Student: The target is a transmembrane protein from Oomycota: MGLRSRQRRLAGVTKEDVYDPESTRIRTQSLEEHLRASIDDVDAFNLMWKSIVGYAGVVLAFYEAIMLYQLLMDSSSMSRLPLCLGLKIVAFGSFLSTREYVRTGRSQSLGQSLFFSGSYGLIWLCCSVLLHLNFSAVEASPLCILYFLTSFSVLRLIGDNTKAEIARAQQLEKLQRLVGGVTD

The starting minibinder is: MMFMMMMMQRIFNELNGEDSEEAYDKLEKITKKLIRKASLPFERIPLKRFLKRLQRQRIVNREMNELLQ

This is the structural model for those sequences.
């Protein structure tokens, strides 16, 4: 029996109609607390992604530094050395500017990231397609382009996460005020 | 692993507070499965944080639904 639920809606007070203002206030406070925690979770999540991408940039730059050392010690690449050194300089510019853009979001860093990454890709394609040069991974690798594309995708995702959570918070806050107005 | 995480996050953002317990349950199961298969700590940490966000949002949705009853 009992049906009606169960103690009638829990409080036995819960009939149609029955909105227990104190119970509603307690549930509204609990909802507000969980909503605040959800926003904090999004901020922590976004910071974590920025940290991962930033750390990856340092690791990839270190890898390119090792490849630069091997390039300088390899006598078989002497005829291409100026070109490959130029590409390495542009690759380091790409890694560092892209990482800085991830960290700060400044438009100057964005411009630098686009310039270095675009220049690297253009030079690589021109040399590979038009001049039929085959670059080894030591001479020129696509890592800075991959890092640029991945970093841009992550920043877009971070922005989308933040926008979605703000929109949710506003929507739930509006509904919460509607419920509060009814009970008042 | 990263592409999968990004896709799951986009699906999660598109839910936008819709009452889709089945969708949340599916995402939660997939996330737990990926955590078990992850071999590196830097793979597990993002997945565990995503699971926390997903579970928190489910709690918020359930509490809002109870307020509206």
């Amino acid at each position: 029996m009992g049906l009606r639920s169960r103690q009638r809606r829990l409080a036995g007070v819960t009939k149609e109609d029955v909105y227990d203002p104190e119970s509603t206030r307690i549930r509204t406070q609990s909802l507000e607390e969980h909503l605040r925690a959800s926003i904090d979770d999004v901020d922590a999540f976004n910071l974590m992604w920025k940290s991962i991408v930033g750390y990856a940039g340092v690791v990839l730059a270190f890898y390119e530094a090792i490849m630069l050392y091997q390039l300088l010690m390899d006598s078989s690449s002497m005829s291409r050395l100026p070109l490959c050194l130029g590409l390495k300089i542009v690759a380091f510019g790409s890694f560092l500017s892209t990482r800085e853009y991830v960290r700060t979001g400044r438009s100057q860093s964005l411009g630098q990231s686009l310039f270095f990454s675009g220049s690297y890709g253009l030079i690589w394609l021109c040399c590979s397609v038009l001049l039929h040069l085959n670059f080894s991974a030591v001479e020129a690798s696509p890592l800075c382009i991959l890092y640029f594309l991945t970093s841009f995708s992550v920043l877009r995702l971070i922005g989308d996460n933040t926008k979605a959570e703000i929109a949710r918070a506003q929507q739930l806050e509006k509904l919460q005020r509607l419920v509060g107005g009814v009970t008042d | 692993m990263m592409f999968m995480m990004m896709m799951m996050q986009r699906i999660f953002n598109e839910l936008n507070g819709e009452d889709s317990e089945e969708a949340y349950d599916k995402l939660e199961k997939i996330t737990k499965k990926l955590i078990r298969k992850a071999s590196l700590p830097f793979e597990r940490i993002p997945l565990k944080r995503f699971l926390k966000r997903l579970q928190r949002q489910r709690i918020v949705n359930r509490e809002m639904n109870e307020l509206l009853q």

Tutor: All structures and binding effects here are computed rather than measured.

Student: What does the binder mutation pair L67->T + Q69->K do to the strength of the complex?

Tutor: It is predicted to weaken it. Binder L67 rests against target R27, while Q69 has no steady partner. The candidate cannot be placed reliably, so lost leucine packing is only a possible cause.

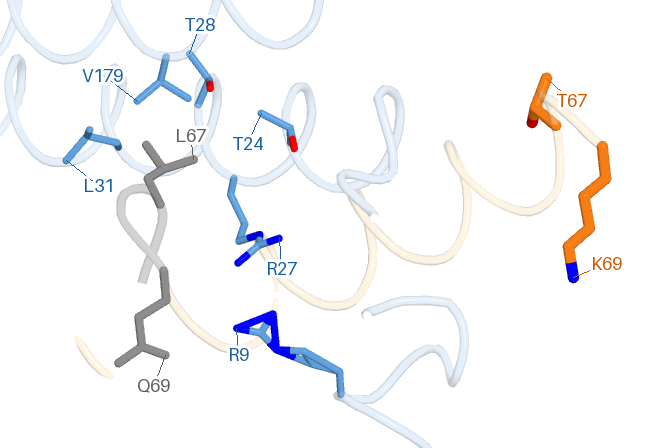
L67->T + Q69->K overlaid on the incumbent's pose near target R27 and T28, with old side chains gray, new ones orange and target residues blue. Throughout, dashed lines are the polar contacts of just the one model drawn; the text goes by what most predictions agree on, which may be fewer bonds.

Student: Is binding gained or reduced with P46->L + R56->E?

Tutor: Neither; predicted binding is about unchanged. The pose shifts, and leucine adds target F45 and I52 to proline's contacts with M48 and W49. Binder position 56 trades a salt bridge with target D41 for a like-charge encounter. The effects may cancel.

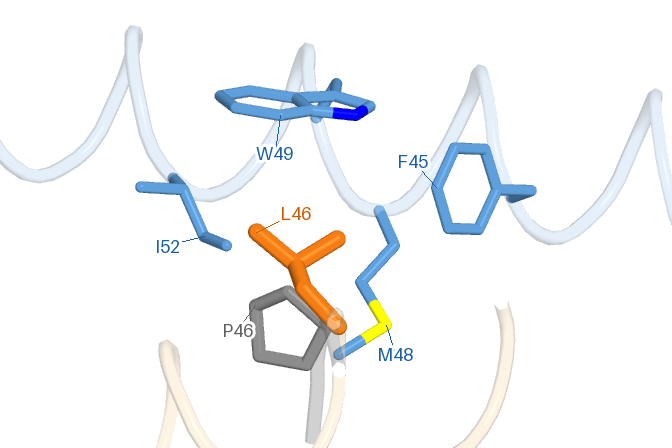
P46->L beside target F45, M48, W49 and I52.

Student: How would you tag Q57->L + E63->M + Q69->N: better, worse or tie?

Tutor: Worse, by prediction, with no dependable pose. In the incumbent, Q57 hydrogen-bonds to target R168, and E63 to target S30 and H34. Nonpolar replacements would presumably forfeit those bonds.

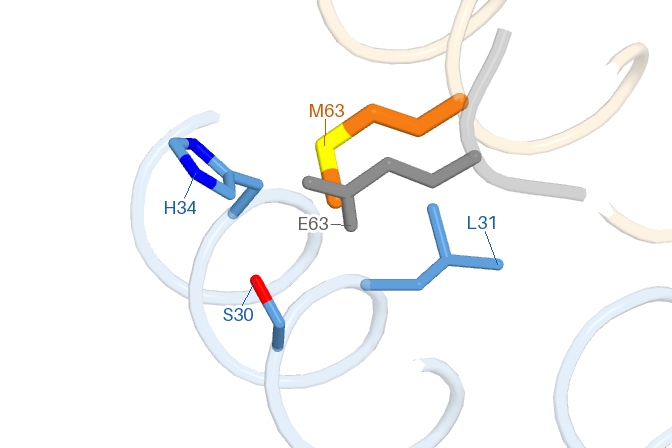
E63->M beside target S30, L31 and H34.

Student: What would you expect from R10->E + R53->K + V60->L?

Tutor: Expect weaker binding, likely. Binder R10 grazes target L157, R53 lies against target F45, and V60 against target H34. The new arrangement is uncertain, and no single mutation can be blamed.

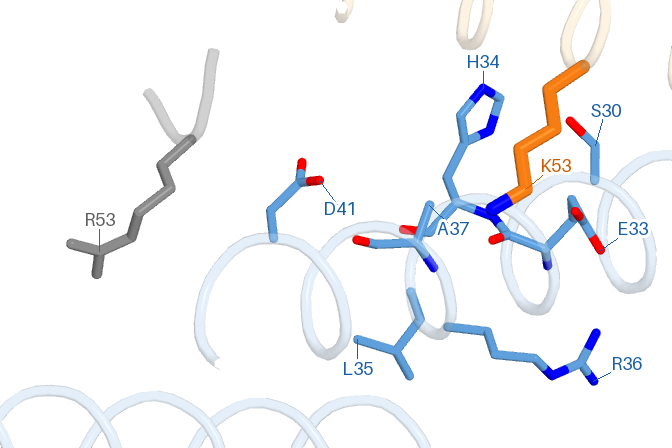
R53->K overlaid on the incumbent's pose, with target H34, A37 and D41.

Student: Might N13->I + V60->K + E63->K bind more poorly?

Tutor: Yes, poorer binding is expected. No clear pose emerges, but isoleucine cannot keep binder N13's hydrogen bond to target N161, and the lysines would bring positive charge where valine and glutamate meet target H34.

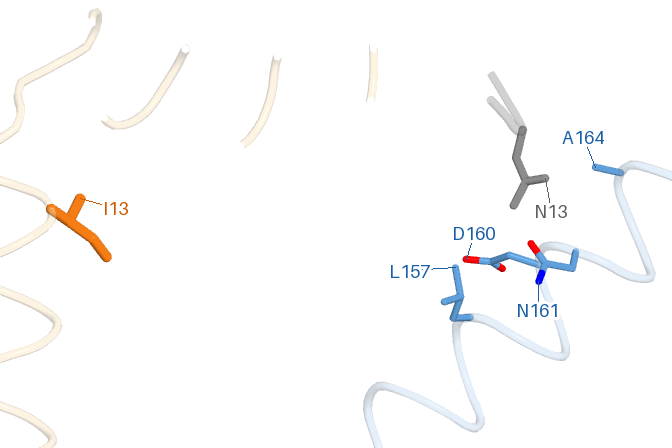
N13->I overlaid on the incumbent's pose near target N161 and A164.

Student: What does R49->N + V60->L + L67->Q do to the complex?

Tutor: It weakens it in the model, leaving the placement unresolved. Binder R49 leans on target F45 and M48, which a short, polar asparagine may cover poorly. The packing against target H34 and R27 could suffer too.

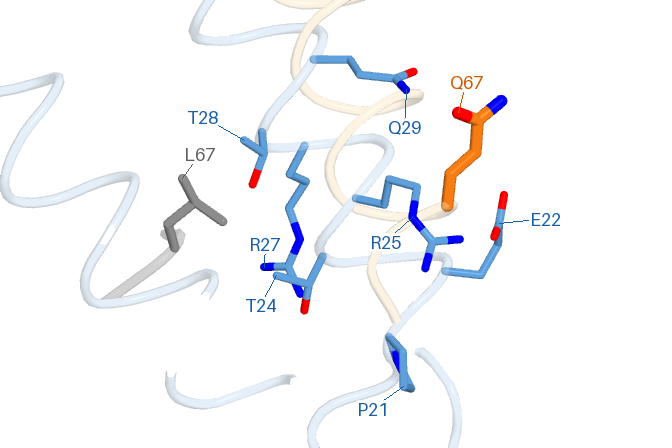
L67->Q overlaid on the incumbent's pose near target T24, R27 and T28.

Student: Is binding gained or reduced with F42->Y + M64->S?

Tutor: Reduced, the prediction says, without a trustworthy pose. Binder F42 has no steady contact, but M64 nestles among target L31, L172 and L175. Small, polar serine probably suits those leucines badly.

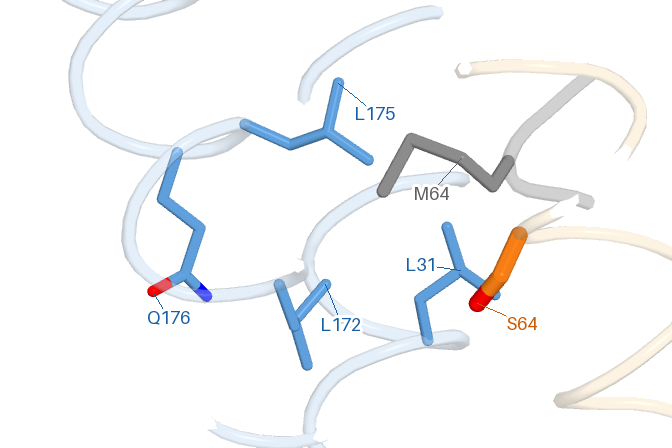
M64->S beside target L31, L172 and L175.

Student: Better, worse or tie for M2->F + M64->F + Q69->N?

Tutor: Far better, as computed, and it becomes the incumbent. In the binder's first helix, F2 keeps target W49 and adds T150 and V154. In its third, F64 keeps target L31 but exchanges L172 and L175 for R6. Binder N69 only brushes target R9, while binder R53 gains a hydrogen bond to target N161. The rings may fill space better, though neither is tested alone.

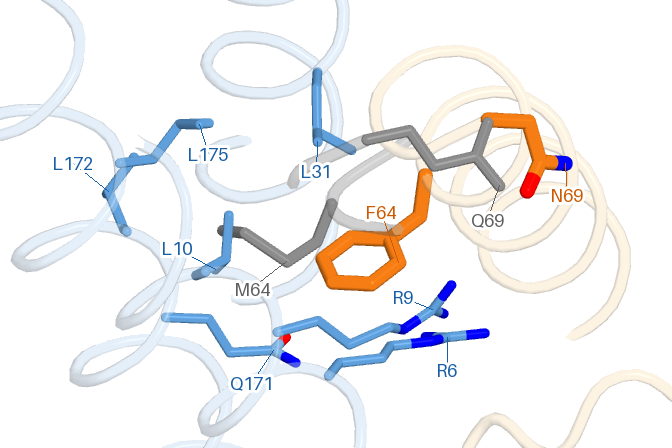
M64->F + Q69->N beside target R6, R9 and L31.

Student: What would you expect from I45->M + R49->K + K52->M?

Tutor: Expect weaker binding, likely. Binder M45 settles onto target M48, and K49 retains arginine's packing partners. However, M52 loses the salt bridge to target D41, a plausible cost, and hydrogen bonds rearrange elsewhere.

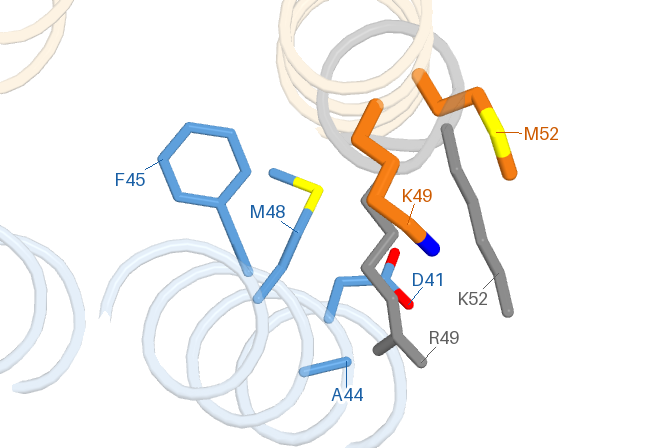
R49->K + K52->M beside target D41, F45 and M48.

Student: Might Q9->N + P46->L bind more poorly?

Tutor: No; it is predicted to bind far better and becomes the incumbent. The shorter N9 leaves target F45, keeps L157 and hydrogen-bonds to N161. Binder L46 touches target M48, W49 and I52, as proline does, perhaps more snugly. Binder F42 also reaches target I52. The credit belongs to the pair.

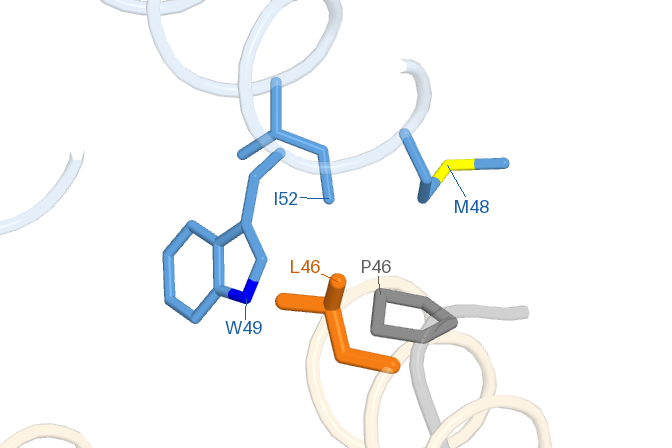
P46->L beside target M48, W49 and I52.

Student: What does M6->N + N9->S + F64->D do to the complex?

Tutor: It greatly weakens the modelled complex, and no reliable pose remains. In the incumbent, M6 covers target S153, V154 and L157, and F64 contacts target R6, L10, L31, Q171 and L175. Polar replacements probably suit these largely greasy patches poorly, and serine may not reach target N161.

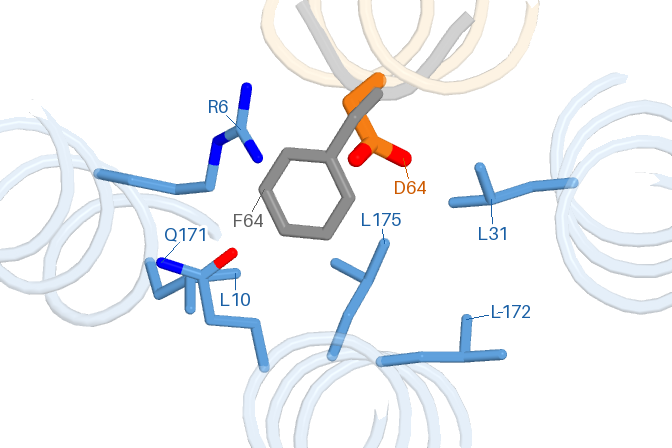
F64->D overlaid on the incumbent's pose near target L10, L31 and L175.

Student: Is binding gained or reduced with N9->I + Q57->S?

Tutor: Sharply reduced, by prediction. Isoleucine touches target F45, W49 and L157 but gives up the hydrogen bond to N161. Serine bonds to target R168, replacing glutamine's packing there and its bond to target S38. Extra hydrophobic contact apparently fails to cover the losses.

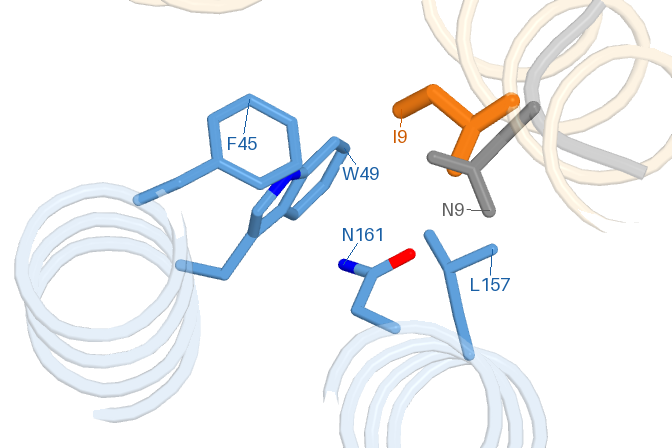
N9->I beside target F45, W49, L157 and N161.

Student: Better, worse or tie for N16->P + R53->M?

Tutor: Far worse, as computed, with uncertain placement. Binder R53 lies against target D41, V42 and F45 and hydrogen-bonds to N161; methionine lacks its charged tip. Binder N16 only skims the target, though proline might distort its loop.

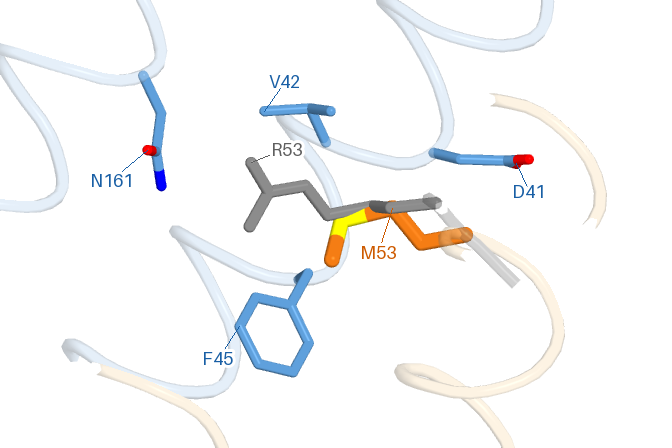
R53->M beside target D41, V42, F45 and N161.

Student: What would you expect from N13->D + N16->S + R53->S?

Tutor: Expect much weaker binding, likely. The new contacts are unclear, but serine has neither arginine's reach nor its charge near target D41, and aspartate puts a charge where neutral N13 bonds to target N161.

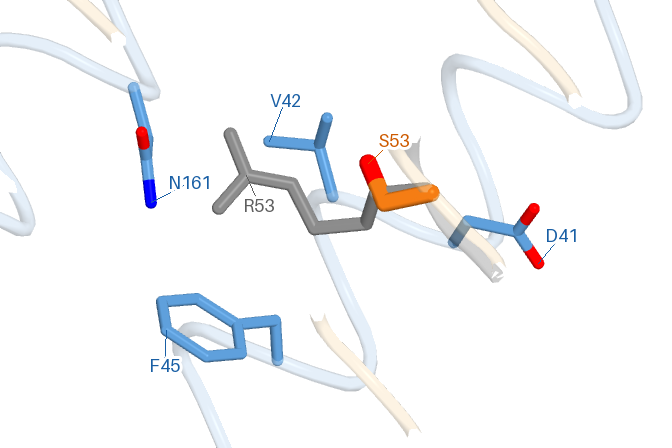
R53->S beside target D41, V42, F45 and N161.

Student: Might R49->M + V60->I bind more poorly?

Tutor: No; better binding is expected, making this the incumbent. Methionine keeps target F45 and M48 and adds A44. Isoleucine meets target L31, H34 and L35, as valine does, and binder R56 gains a hydrogen bond to target H34. Together the mutations may match these mostly nonpolar surfaces more closely.

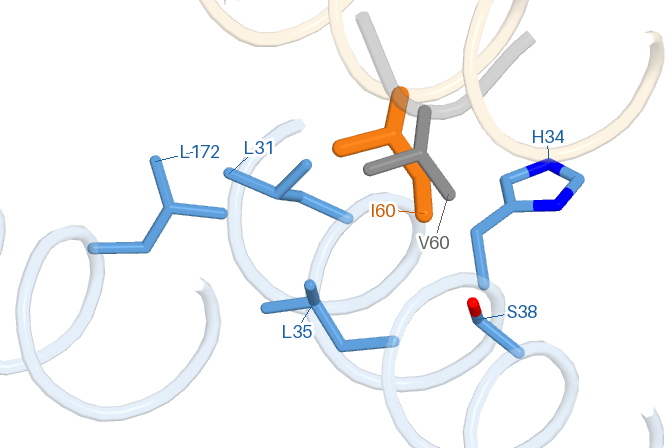
V60->I beside target L31, H34 and L35.

Student: What does R53->M + L68->Q do to the complex?

Tutor: It is predicted to weaken it greatly, leaving no convincing pose. Binder L68 has no steady partner, so suspicion falls on removing arginine from target D41, V42 and F45.

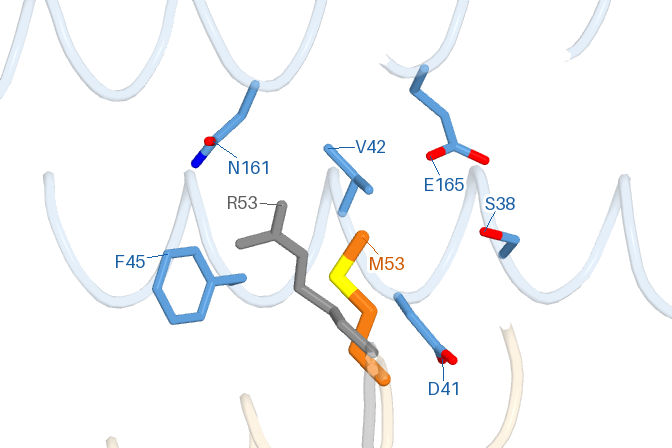
R53->M overlaid on the incumbent's pose near target D41, V42 and F45.

Student: Is binding gained or reduced with M4->E + R53->M + L68->Q?

Tutor: Reduced, in the model. The binder sits differently, with M53 against target F45, M48, W49 and I52, having left D41 and V42. Binder positions 4 and 68 lack steady contacts before and after, so their contacts don't explain the milder drop.

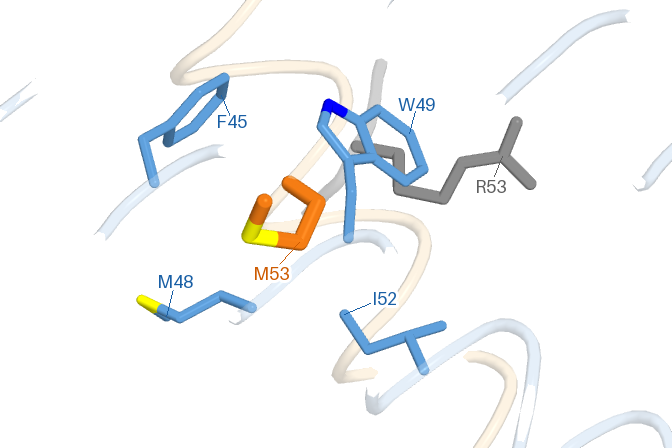
R53->M near target F45, M48, W49 and I52, with the incumbent overlaid on the candidate's pose.

Student: Better, worse or tie for F42->V + R53->M?

Tutor: Far worse, by prediction, again in a different pose. Binder position 42 moves from target I52 to L60, Y63 and L143, while M53 meets target F45, W49 and V154. Arginine may help hold the helix in register, though it is never mutated alone.

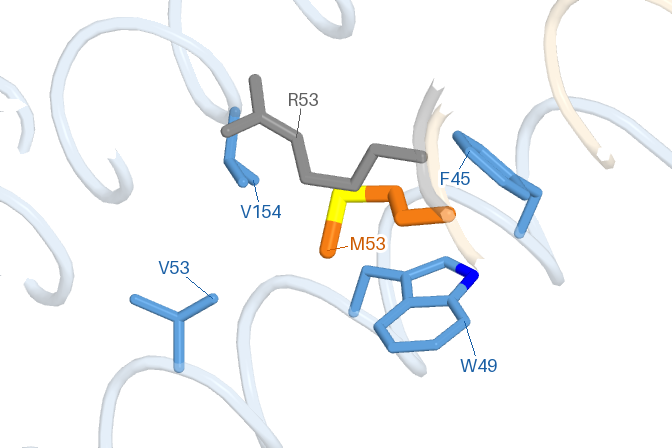
R53->M near target F45, W49 and V154, with the incumbent overlaid on the candidate's pose.

Student: Which design comes out best overall?

Tutor: The incumbent carrying M2->F + Q9->N + P46->L + R49->M + V60->I + M64->F + Q69->N, predicted to bind far better than the start: MFFMMMMMNRIFNELNGEDSEEAYDKLEKITKKLIRKASLPFERILLKMFLKRLQRQRIINREFNELLN

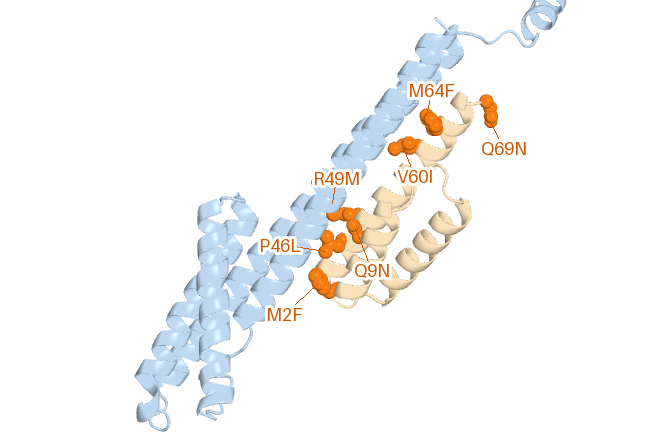
The final complex, with the target pale blue, the binder pale orange and side chains that differ from the start as orange spheres.

Student: What does this target want from a binder?

Tutor: The predictions favor substantial nonpolar side chains along the binder's first and third helices. F2 and M6 cover the target's W49, V154 and L157 region; L46 and M49 cover its F45 and M48 patch; I60 and F64 meet its leucines, including L31, L35, L172 and L175.

They also favor particular polar partners: binder N9 and N13 for target N161, binder E63 for target S30 and H34, and positively charged K52, R53 and R56 around target D41.

Avoid small polar or acidic residues at binder position 64, negative charge near target D41, and trading hydrogen bonds for greasy bulk. Keep binder R53, since every candidate replacing it fares worse. Because the mutations come in groups, each single-position preference remains an inference.